# Mutating a minibinder against a Chloroflexota DUF5678 protein

The starting design is a 65-residue minibinder with a short strand and three helices, modelled against a DUF5678 domain-containing protein from a Chloroflexota bacterium.

Target sequence: MLTVTLKPDMAEQINQMANSNQATAEDFVDSILRQHVRAFRREKIRAESNAFEEQKQSLLDQYRGEYVAVHEGKVIDHDPSLRALHLRVFAKLGHTPVLLKKVTDEPDRVLVFRSPKIVRNGA

Starting design: QNIPPPFKIPEGMPPEDIVEELKEYYKKYKYPIGIDDVLRQVWEYLRRQGLIEESFEDFVKRVKQ

Modelled complex:
């Protein structure tokens, strides 16, 4: 568990802003921190993706058909299985964001998630 | 109630990040979907794409660790 103490001036502002949004201070702070963490993680992955593209020909020579983990611009691990790679990387780096991408000469894939339909009327 | 537009994300993002992005996307649209449905959505999609090969329970443990 992580606990932080806000300096008084920041605590006052947070309370005022949370009240203005009809939220508790905890929910308000949690929402802001989640947004920041997501943005940080997205930017980290984007940087690693750029590093992947800079190295792509070398990666094709070495790891074609495998997944690679890219961290701080370098391939730190690889595996034919995305699951195995993810588990090992998490064991070493915990929640540190890394790129986990298959090395192929095909165009980059964009994953598209369609929203699930919600069953209505309790039927 | 409007179904949110399809969510697009580049390949390479770890599964836990995909789940978090979708949670916030649905929250932004006030779409009344629970976390278990989001997790199942991601798991089914990745399996269908051939990207993972594991049970839903194992996937959840891996993503929530």
């Amino acid at each position: 568990m992580l606990t932080v103490t806000l300096k008084p001036d920041m605590a006052e502002q947070i309370n005022q802003m949370a009240n203005s949004n009809q939220a508790t201070a905890e929910d308000f702070v949690d929402s802001i921190l989640r947004q920041h963490v997501r943005a940080f993680r997205r930017e980290k992955i984007r940087a690693e993706s750029n590093a992947f593209e800079e190295q792509k020909q070398s990666l094709l020579d070495q790891y074609r058909g495998e997944y690679v983990a890219v961290h701080e611009g370098k391939v730190i691990d690889h595996d034919p299985s995305l699951r195995a790679l993810h588990l090992r990387v998490f064991a070493k780096l915990g929640h540190t964001p890394v790129l986990l991408k298959k090395v192929t000469d095909e165009p980059d894939r964009v994953l598209v998630f369609r929203s699930p339909k919600i069953v209505r009327n309790g039927a | 109630q409007n179904i949110p537009p399809p969510f697009k994300i580049p390949e390479g993002m770890p599964p836990e990040d995909i789940v978090e992005e979708l949670k916030e996307y649905y929250k932004k649209y006030k779409y009344p979907i629970g976390i278990d449905d989001v997790l199942r959505q991601v798991w089914e999609y990745l399996r269908r794409q051939g990207l993972i090969e594991e049970s839903f329970e194992d996937f959840v443990k891996r993503v929530k660790q």

The binder's strand pairs with the target's through backbone hydrogen bonds to target Leu111 and Phe113. Its first helix faces target Arg34, Arg38, Arg41 and Arg42, while its second lies against target Phe113. All structures and outcomes here come from computation, with no assay behind them.

## Pro14 to Asn

Binder Pro14 sits in a loop against target Ile45 and Leu100. Replacing it with Asn is predicted to be harmless but no better, and Pro stays. Asn only grazes the target and the binder shifts, so new contacts elsewhere may offset the lost packing.

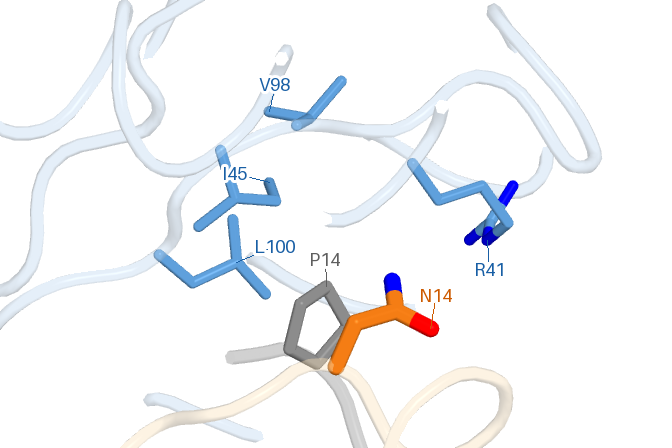
Pro14 to Asn, with the old side chain gray, the new one orange, and target Arg41, Ile45, Val98 and Leu100 blue. The close-ups each come from a single predicted structure, whose polar contacts are dashed; only those that persist from model to model count as bonds in the text.

## Phe7 to Ala

Phe7, in the binder's strand, meets target Phe113 through both backbone and side chain. The Ala mutant ranks far worse. The backbone hydrogen bond survives, but the packing disappears and the binder moves, suggesting that a large side chain helps seat the strand.

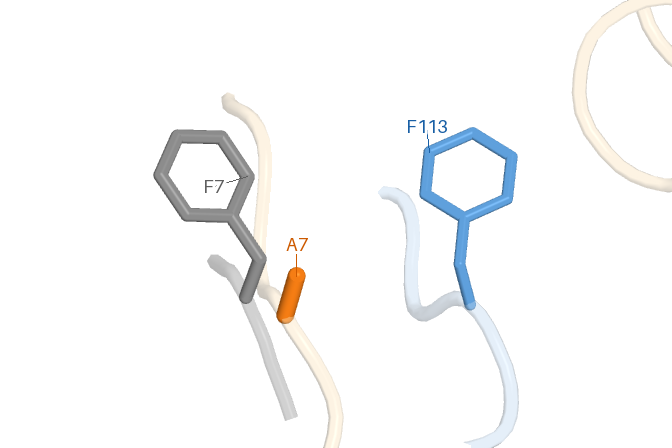
Phe7 to Ala beside target Phe113.

## Pro4 to Ser, Lys8 to Glu and Glu21 to Trp

The backbone of binder Pro4 bonds to target Ser115, binder Lys8 rests on target Val110 and Val112, and binder Glu21 pairs with target Arg38 and Arg42. Together the mutations are expected to hurt. Glu8 keeps the strand packing, but Ser4 disengages and Trp21 forms neither salt bridge. Losing an acid among arginines is one plausible cause.

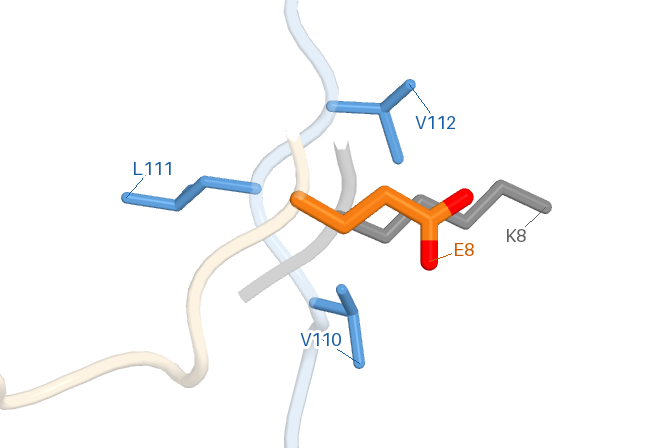
Lys8 to Glu with target Val110, Leu111 and Val112.

## Glu20 to Tyr

Glu20, on the binder's first helix, forms a salt bridge with target Arg34 and touches target Arg38. Tyr is predicted to impair binding severely. It contacts both arginines, yet the binder's loop loses its hold on target Leu100. The bulky ring may fit only at the expense of contacts elsewhere.

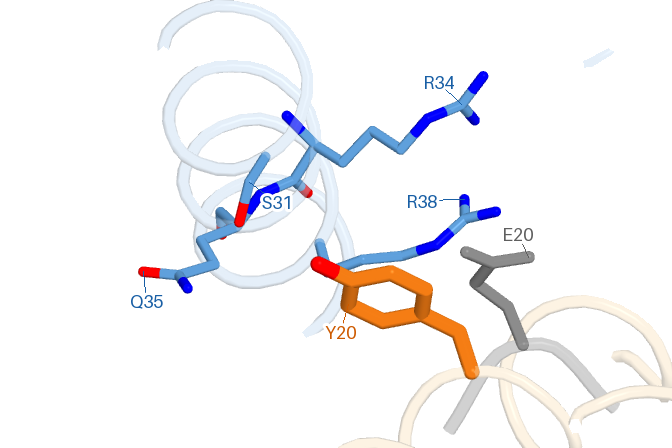
Glu20 to Tyr near target Arg34 and Arg38.

## Ile3 to Asp, Leu22 to Tyr and Val42 to Trp

Binder Ile3 brushes target Ser115 and Lys117, while binder Leu22 and Val42 reach target Phe113 from separate helices. This mutant ranks far worse. It cannot be placed reliably, so its contacts are unknown. Two larger rings might crowd the space around target Phe113, though no mutation is tested alone.

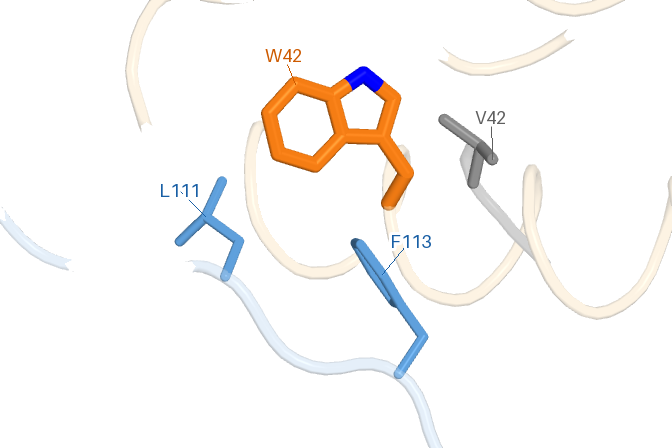
Val42 to Trp with target Leu111 and Phe113.

## Leu22 to Arg

Binder Leu22 offers target Phe113 a nonpolar surface. With Arg here, the design is expected to be a much weaker binder. Arg still reaches the ring, but contacts with target Leu100 and His86 are lost. A charge probably suits this hydrophobic spot poorly.

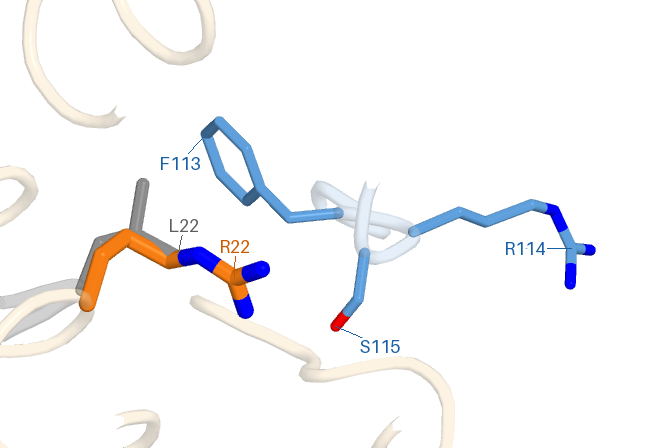
Leu22 to Arg beside target Phe113, Arg114 and Ser115.

## Phe7 to Met, Tyr31 to His and Asp58 to Ser

Binder Phe7 lies on target Phe113, binder Tyr31 contacts target Ser115, Pro116 and Ile118, and binder Asp58 skims target Arg83. The combination ranks about the same and is not kept. Met7 retains only the backbone bond, and His31 and Ser58 make no lasting contact. The shifted binder gains packing on target Lys101, Phe90 and Pro116, which may compensate.

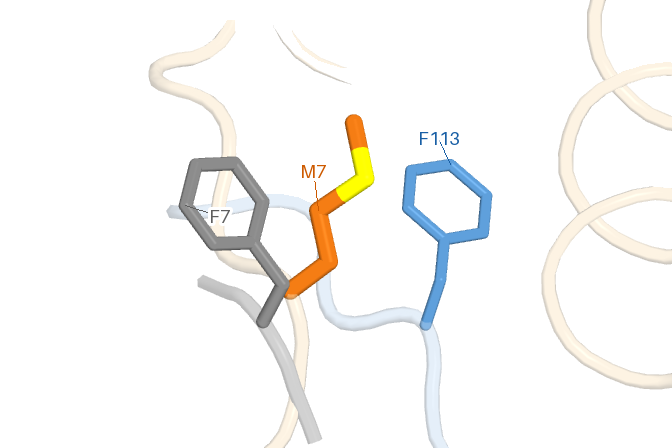
Phe7 to Met beside target Phe113.

## Glu24 to Leu

Glu24, on the binder's first helix, leans against target Arg38. Leu is predicted to be harmful. It makes the same contact, so packing does not explain the result, although an acid may better suit this positively charged surface.

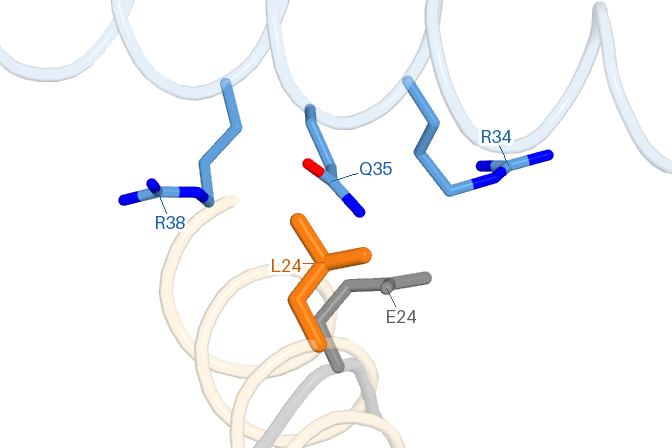
Glu24 to Leu with target Arg34, Gln35 and Arg38.

## Ile9 to Thr, Glu16 to Phe and Asp17 to Met

Ile9, in the binder's strand, touches target Leu111 and Phe113. On the first helix, binder Glu16 hydrogen-bonds to target His86 and binder Asp17 pairs with target Arg41. The mutations are predicted to improve binding, and this becomes the best design so far.

Thr9 preserves the strand pairing. In a shifted pose, Phe16 covers target Arg41, His95, Thr96 and Pro97, and Met17 lies against target Arg41, Arg42, Ile45 and Pro97. Burying this patch under larger nonpolar side chains probably helps, but the three contributions cannot be separated.

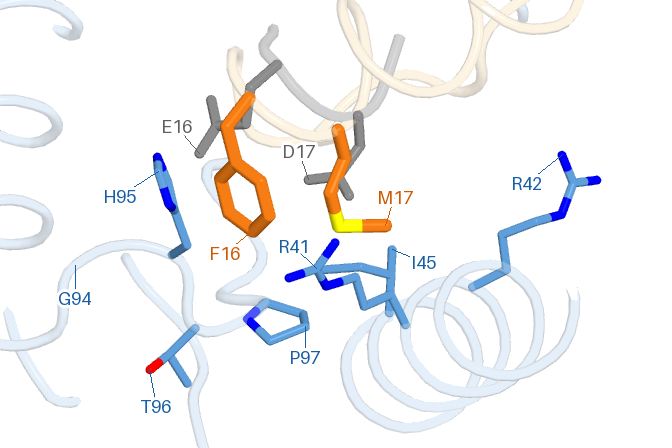
Glu16 to Phe and Asp17 to Met among target Arg41, Arg42, Ile45, His95, Thr96 and Pro97.

## Gln41 to Glu

Gln41, on the binder's second helix, touches target Phe113 and hydrogen-bonds to the backbone of target Arg114. The Glu mutant ranks worse. It keeps a hydrogen bond and adds a salt bridge with target Arg114, but that apparently fails to repay the lost contact with target Phe113.

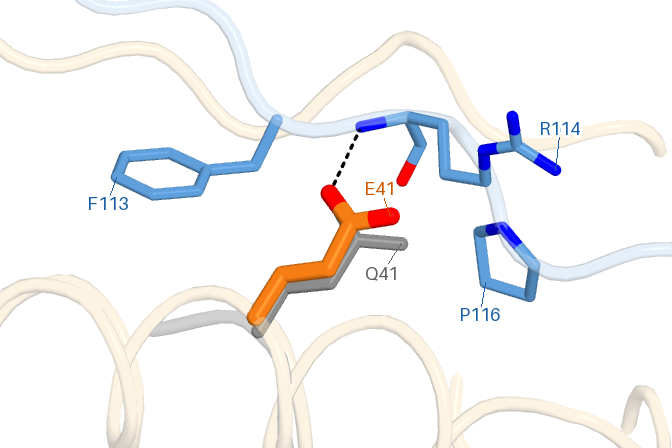
Gln41 to Glu with target Phe113, Arg114 and Pro116.

## Gln41 to Leu

The same binder Gln41, which spans target Phe113 and Arg114, now becomes Leu. This is expected to hurt greatly. Leu keeps the ring contact but has no polar group for the hydrogen bond. Both substitutions suggest that Gln fits because it packs and bonds at once.

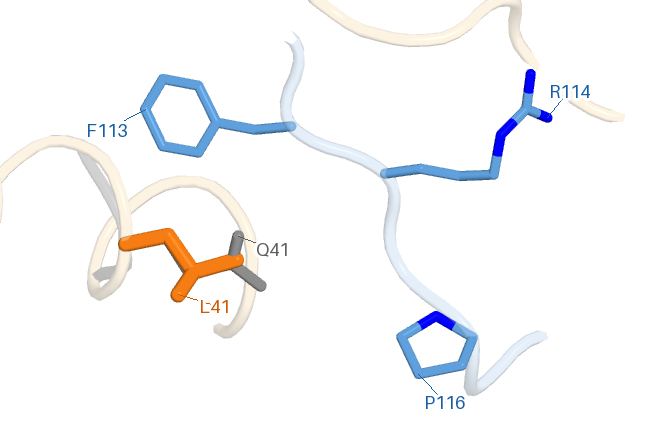
Gln41 to Leu with target Phe113, Arg114 and Pro116.

## Gln1 to Arg, Glu11 to Leu and Glu20 to Gly

Binder Gln1 touches target Ile118, binder Glu11 bonds to the backbone of target Arg109, and binder Glu20 now pairs with target Arg41. The set is predicted to be harmless, without a gain, and is not carried forward. Arg1 and Gly20 contribute little contact, while Leu11 loses the hydrogen bonds but packs against target Arg109 and Leu111. Relief of repulsion from target Asp108 may help balance the losses.

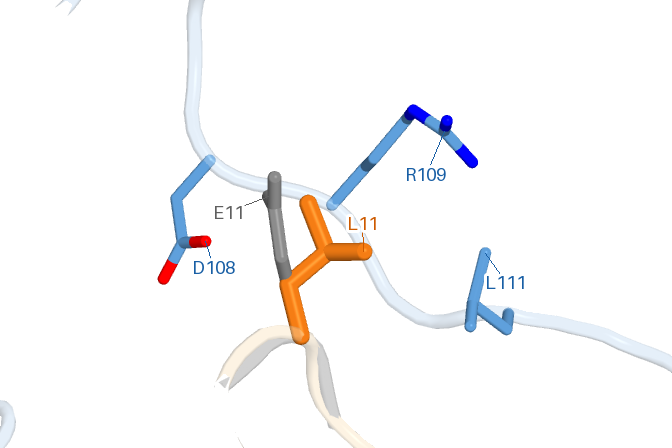
Glu11 to Leu near target Asp108, Arg109 and Leu111.

## Pro14 to Ile, Glu20 to Asp and Ile33 to Leu

Binder Pro14 rests on target Ile45 and Val98, binder Glu20 pairs with target Arg41, and binder Ile33 touches target Lys117. The mutant is expected to be a weaker binder. Asp20 keeps the salt bridge, but Ile14 leaves target Ile45 and Leu33 detaches. Poorer packing by the two loops may be responsible.

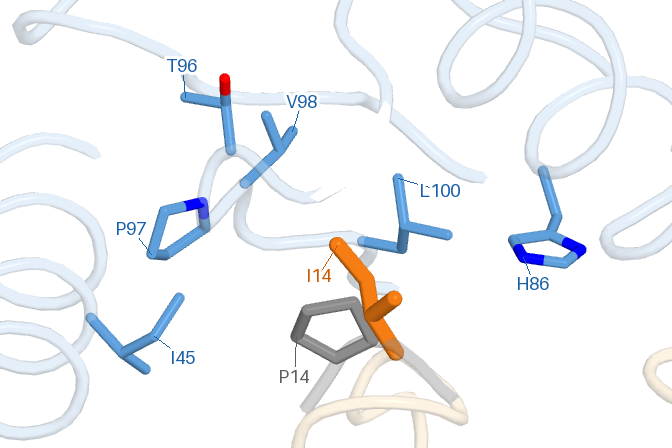
Pro14 to Ile with target Ile45, Val98 and Leu100.

## Pro32 to Ser

Binder Pro32 lies in a loop, with no stable target contact at this stage. Ser is predicted to be helpful and joins the best design so far. It makes no lasting contact either, but the backbone of binder Ile33 gains a hydrogen bond to target Ser115, and binder Pro6 meets target Val112. Removing the rigid proline ring may let the loop settle.

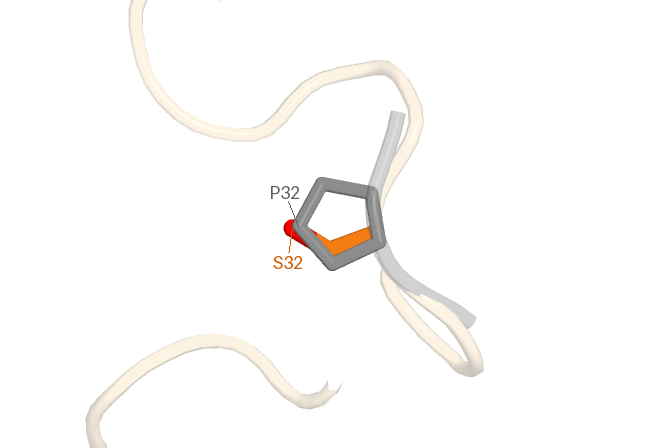
Pro32 to Ser, with no target residue near enough to draw.

## Glu11 to Val

Binder Glu11, just past the strand, packs against target Arg109 and bonds to its backbone. Val is predicted to impair binding. It touches target Arg109 and Leu111 without those bonds. Leu lost them too and was tolerated in combination, so Val's shorter shape, branched next to the backbone, may be part of the cost.

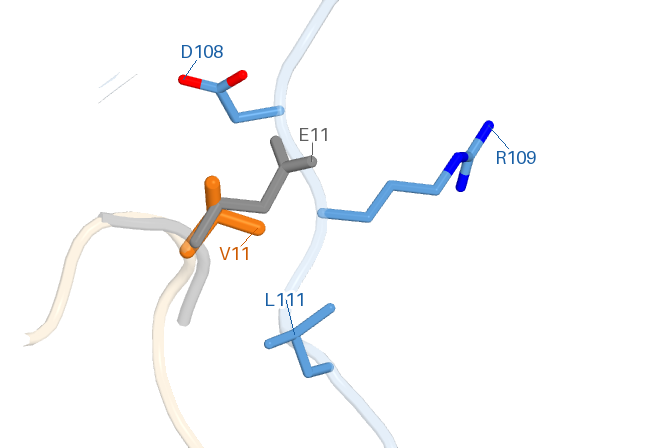
Glu11 to Val near target Asp108, Arg109 and Leu111.

## Phe7 to Val, Pro14 to Trp and Gln49 to Ala

Binder Phe7 and Pro14 contact target Phe113 and Ile45, respectively, while binder Gln49 grazes target Tyr67, Leu82 and Arg83. The mutant ranks far worse. Val7 still meets target Phe113 and Ala49 stays peripheral, but Trp14 moves onto target His95, Thr96 and Pro97. Binder Gly12 loses its bond to target Leu100, so a displaced loop is one possible cause, and the smaller side chain at position 7 another.

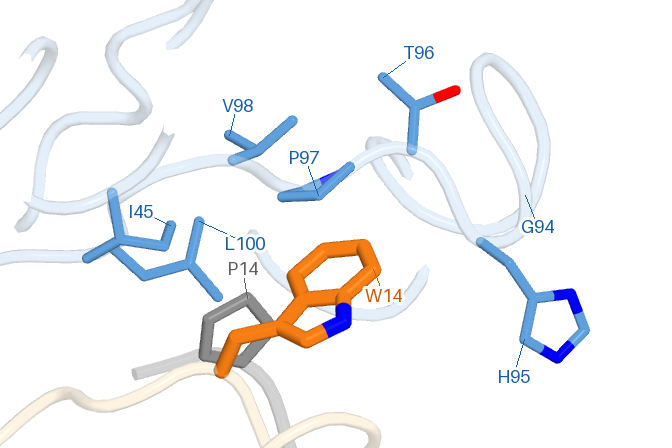
Pro14 to Trp with target Ile45, His95, Thr96 and Pro97.

## Met13 to Ile

Met13, in the binder loop after the strand, lies against target Ile45. The Ile mutant ranks about level, and Met stays. Ile makes the same contact, suggesting that either nonpolar side chain serves.

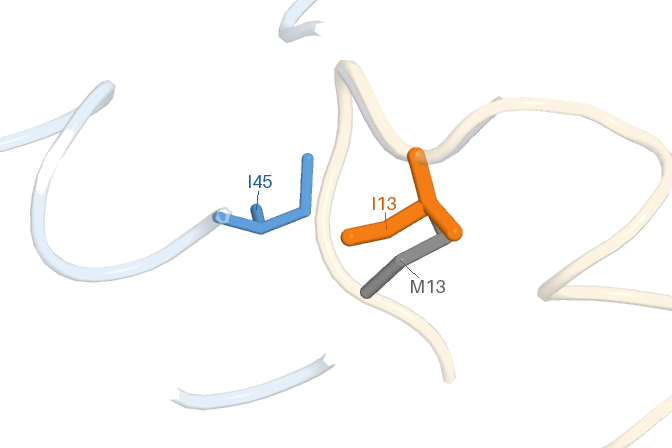
Met13 to Ile beside target Ile45.

## The final design

The best design overall carries Ile9 to Thr, Glu16 to Phe, Asp17 to Met and Pro32 to Ser. It ranks far better than the start, and its interface is predicted with confidence.

Final sequence: QNIPPPFKTPEGMPPFMIVEELKEYYKKYKYSIGIDDVLRQVWEYLRRQGLIEESFEDFVKRVKQ

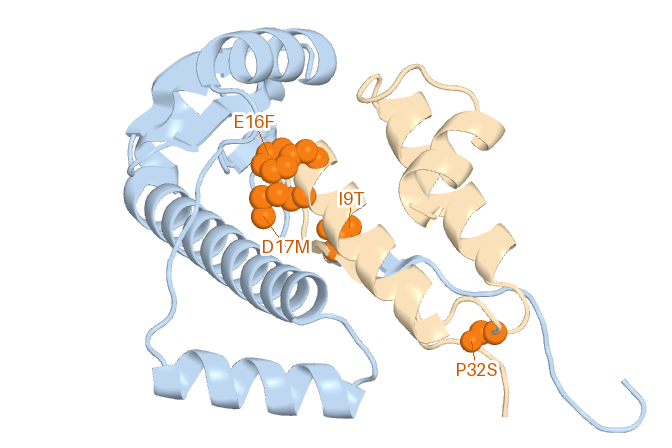
The final complex, with the target pale blue, the binder pale orange and the mutated side chains as orange spheres.

## What this target wants

The predictions favor backbone pairing from binder positions 7, 9, 11 and 12 to target Phe113, Leu111, Arg109 and Leu100, respectively. Around target Phe113, they favor a binder with a large nonpolar residue at 7, Leu at 22 and Gln at 41, with binder Val42 and Tyr45 completing the packing.

On the binder's first helix, the preferred pattern combines Phe16 and Met17, covering the patch between target Arg41 and Pro97, with acids at 21 and 24 facing the target's arginines. In the binder's loops, Met or Ile serves at 13, and Ser is preferred to Pro at 32.

The binder substitutions predicted to hurt on their own are Ala at 7, Val at 11, Tyr at 20, Arg at 22, Leu at 24, and Glu or Leu at 41. Trp at 14, 21 or 42 also warrants caution, although each appears only alongside other mutations.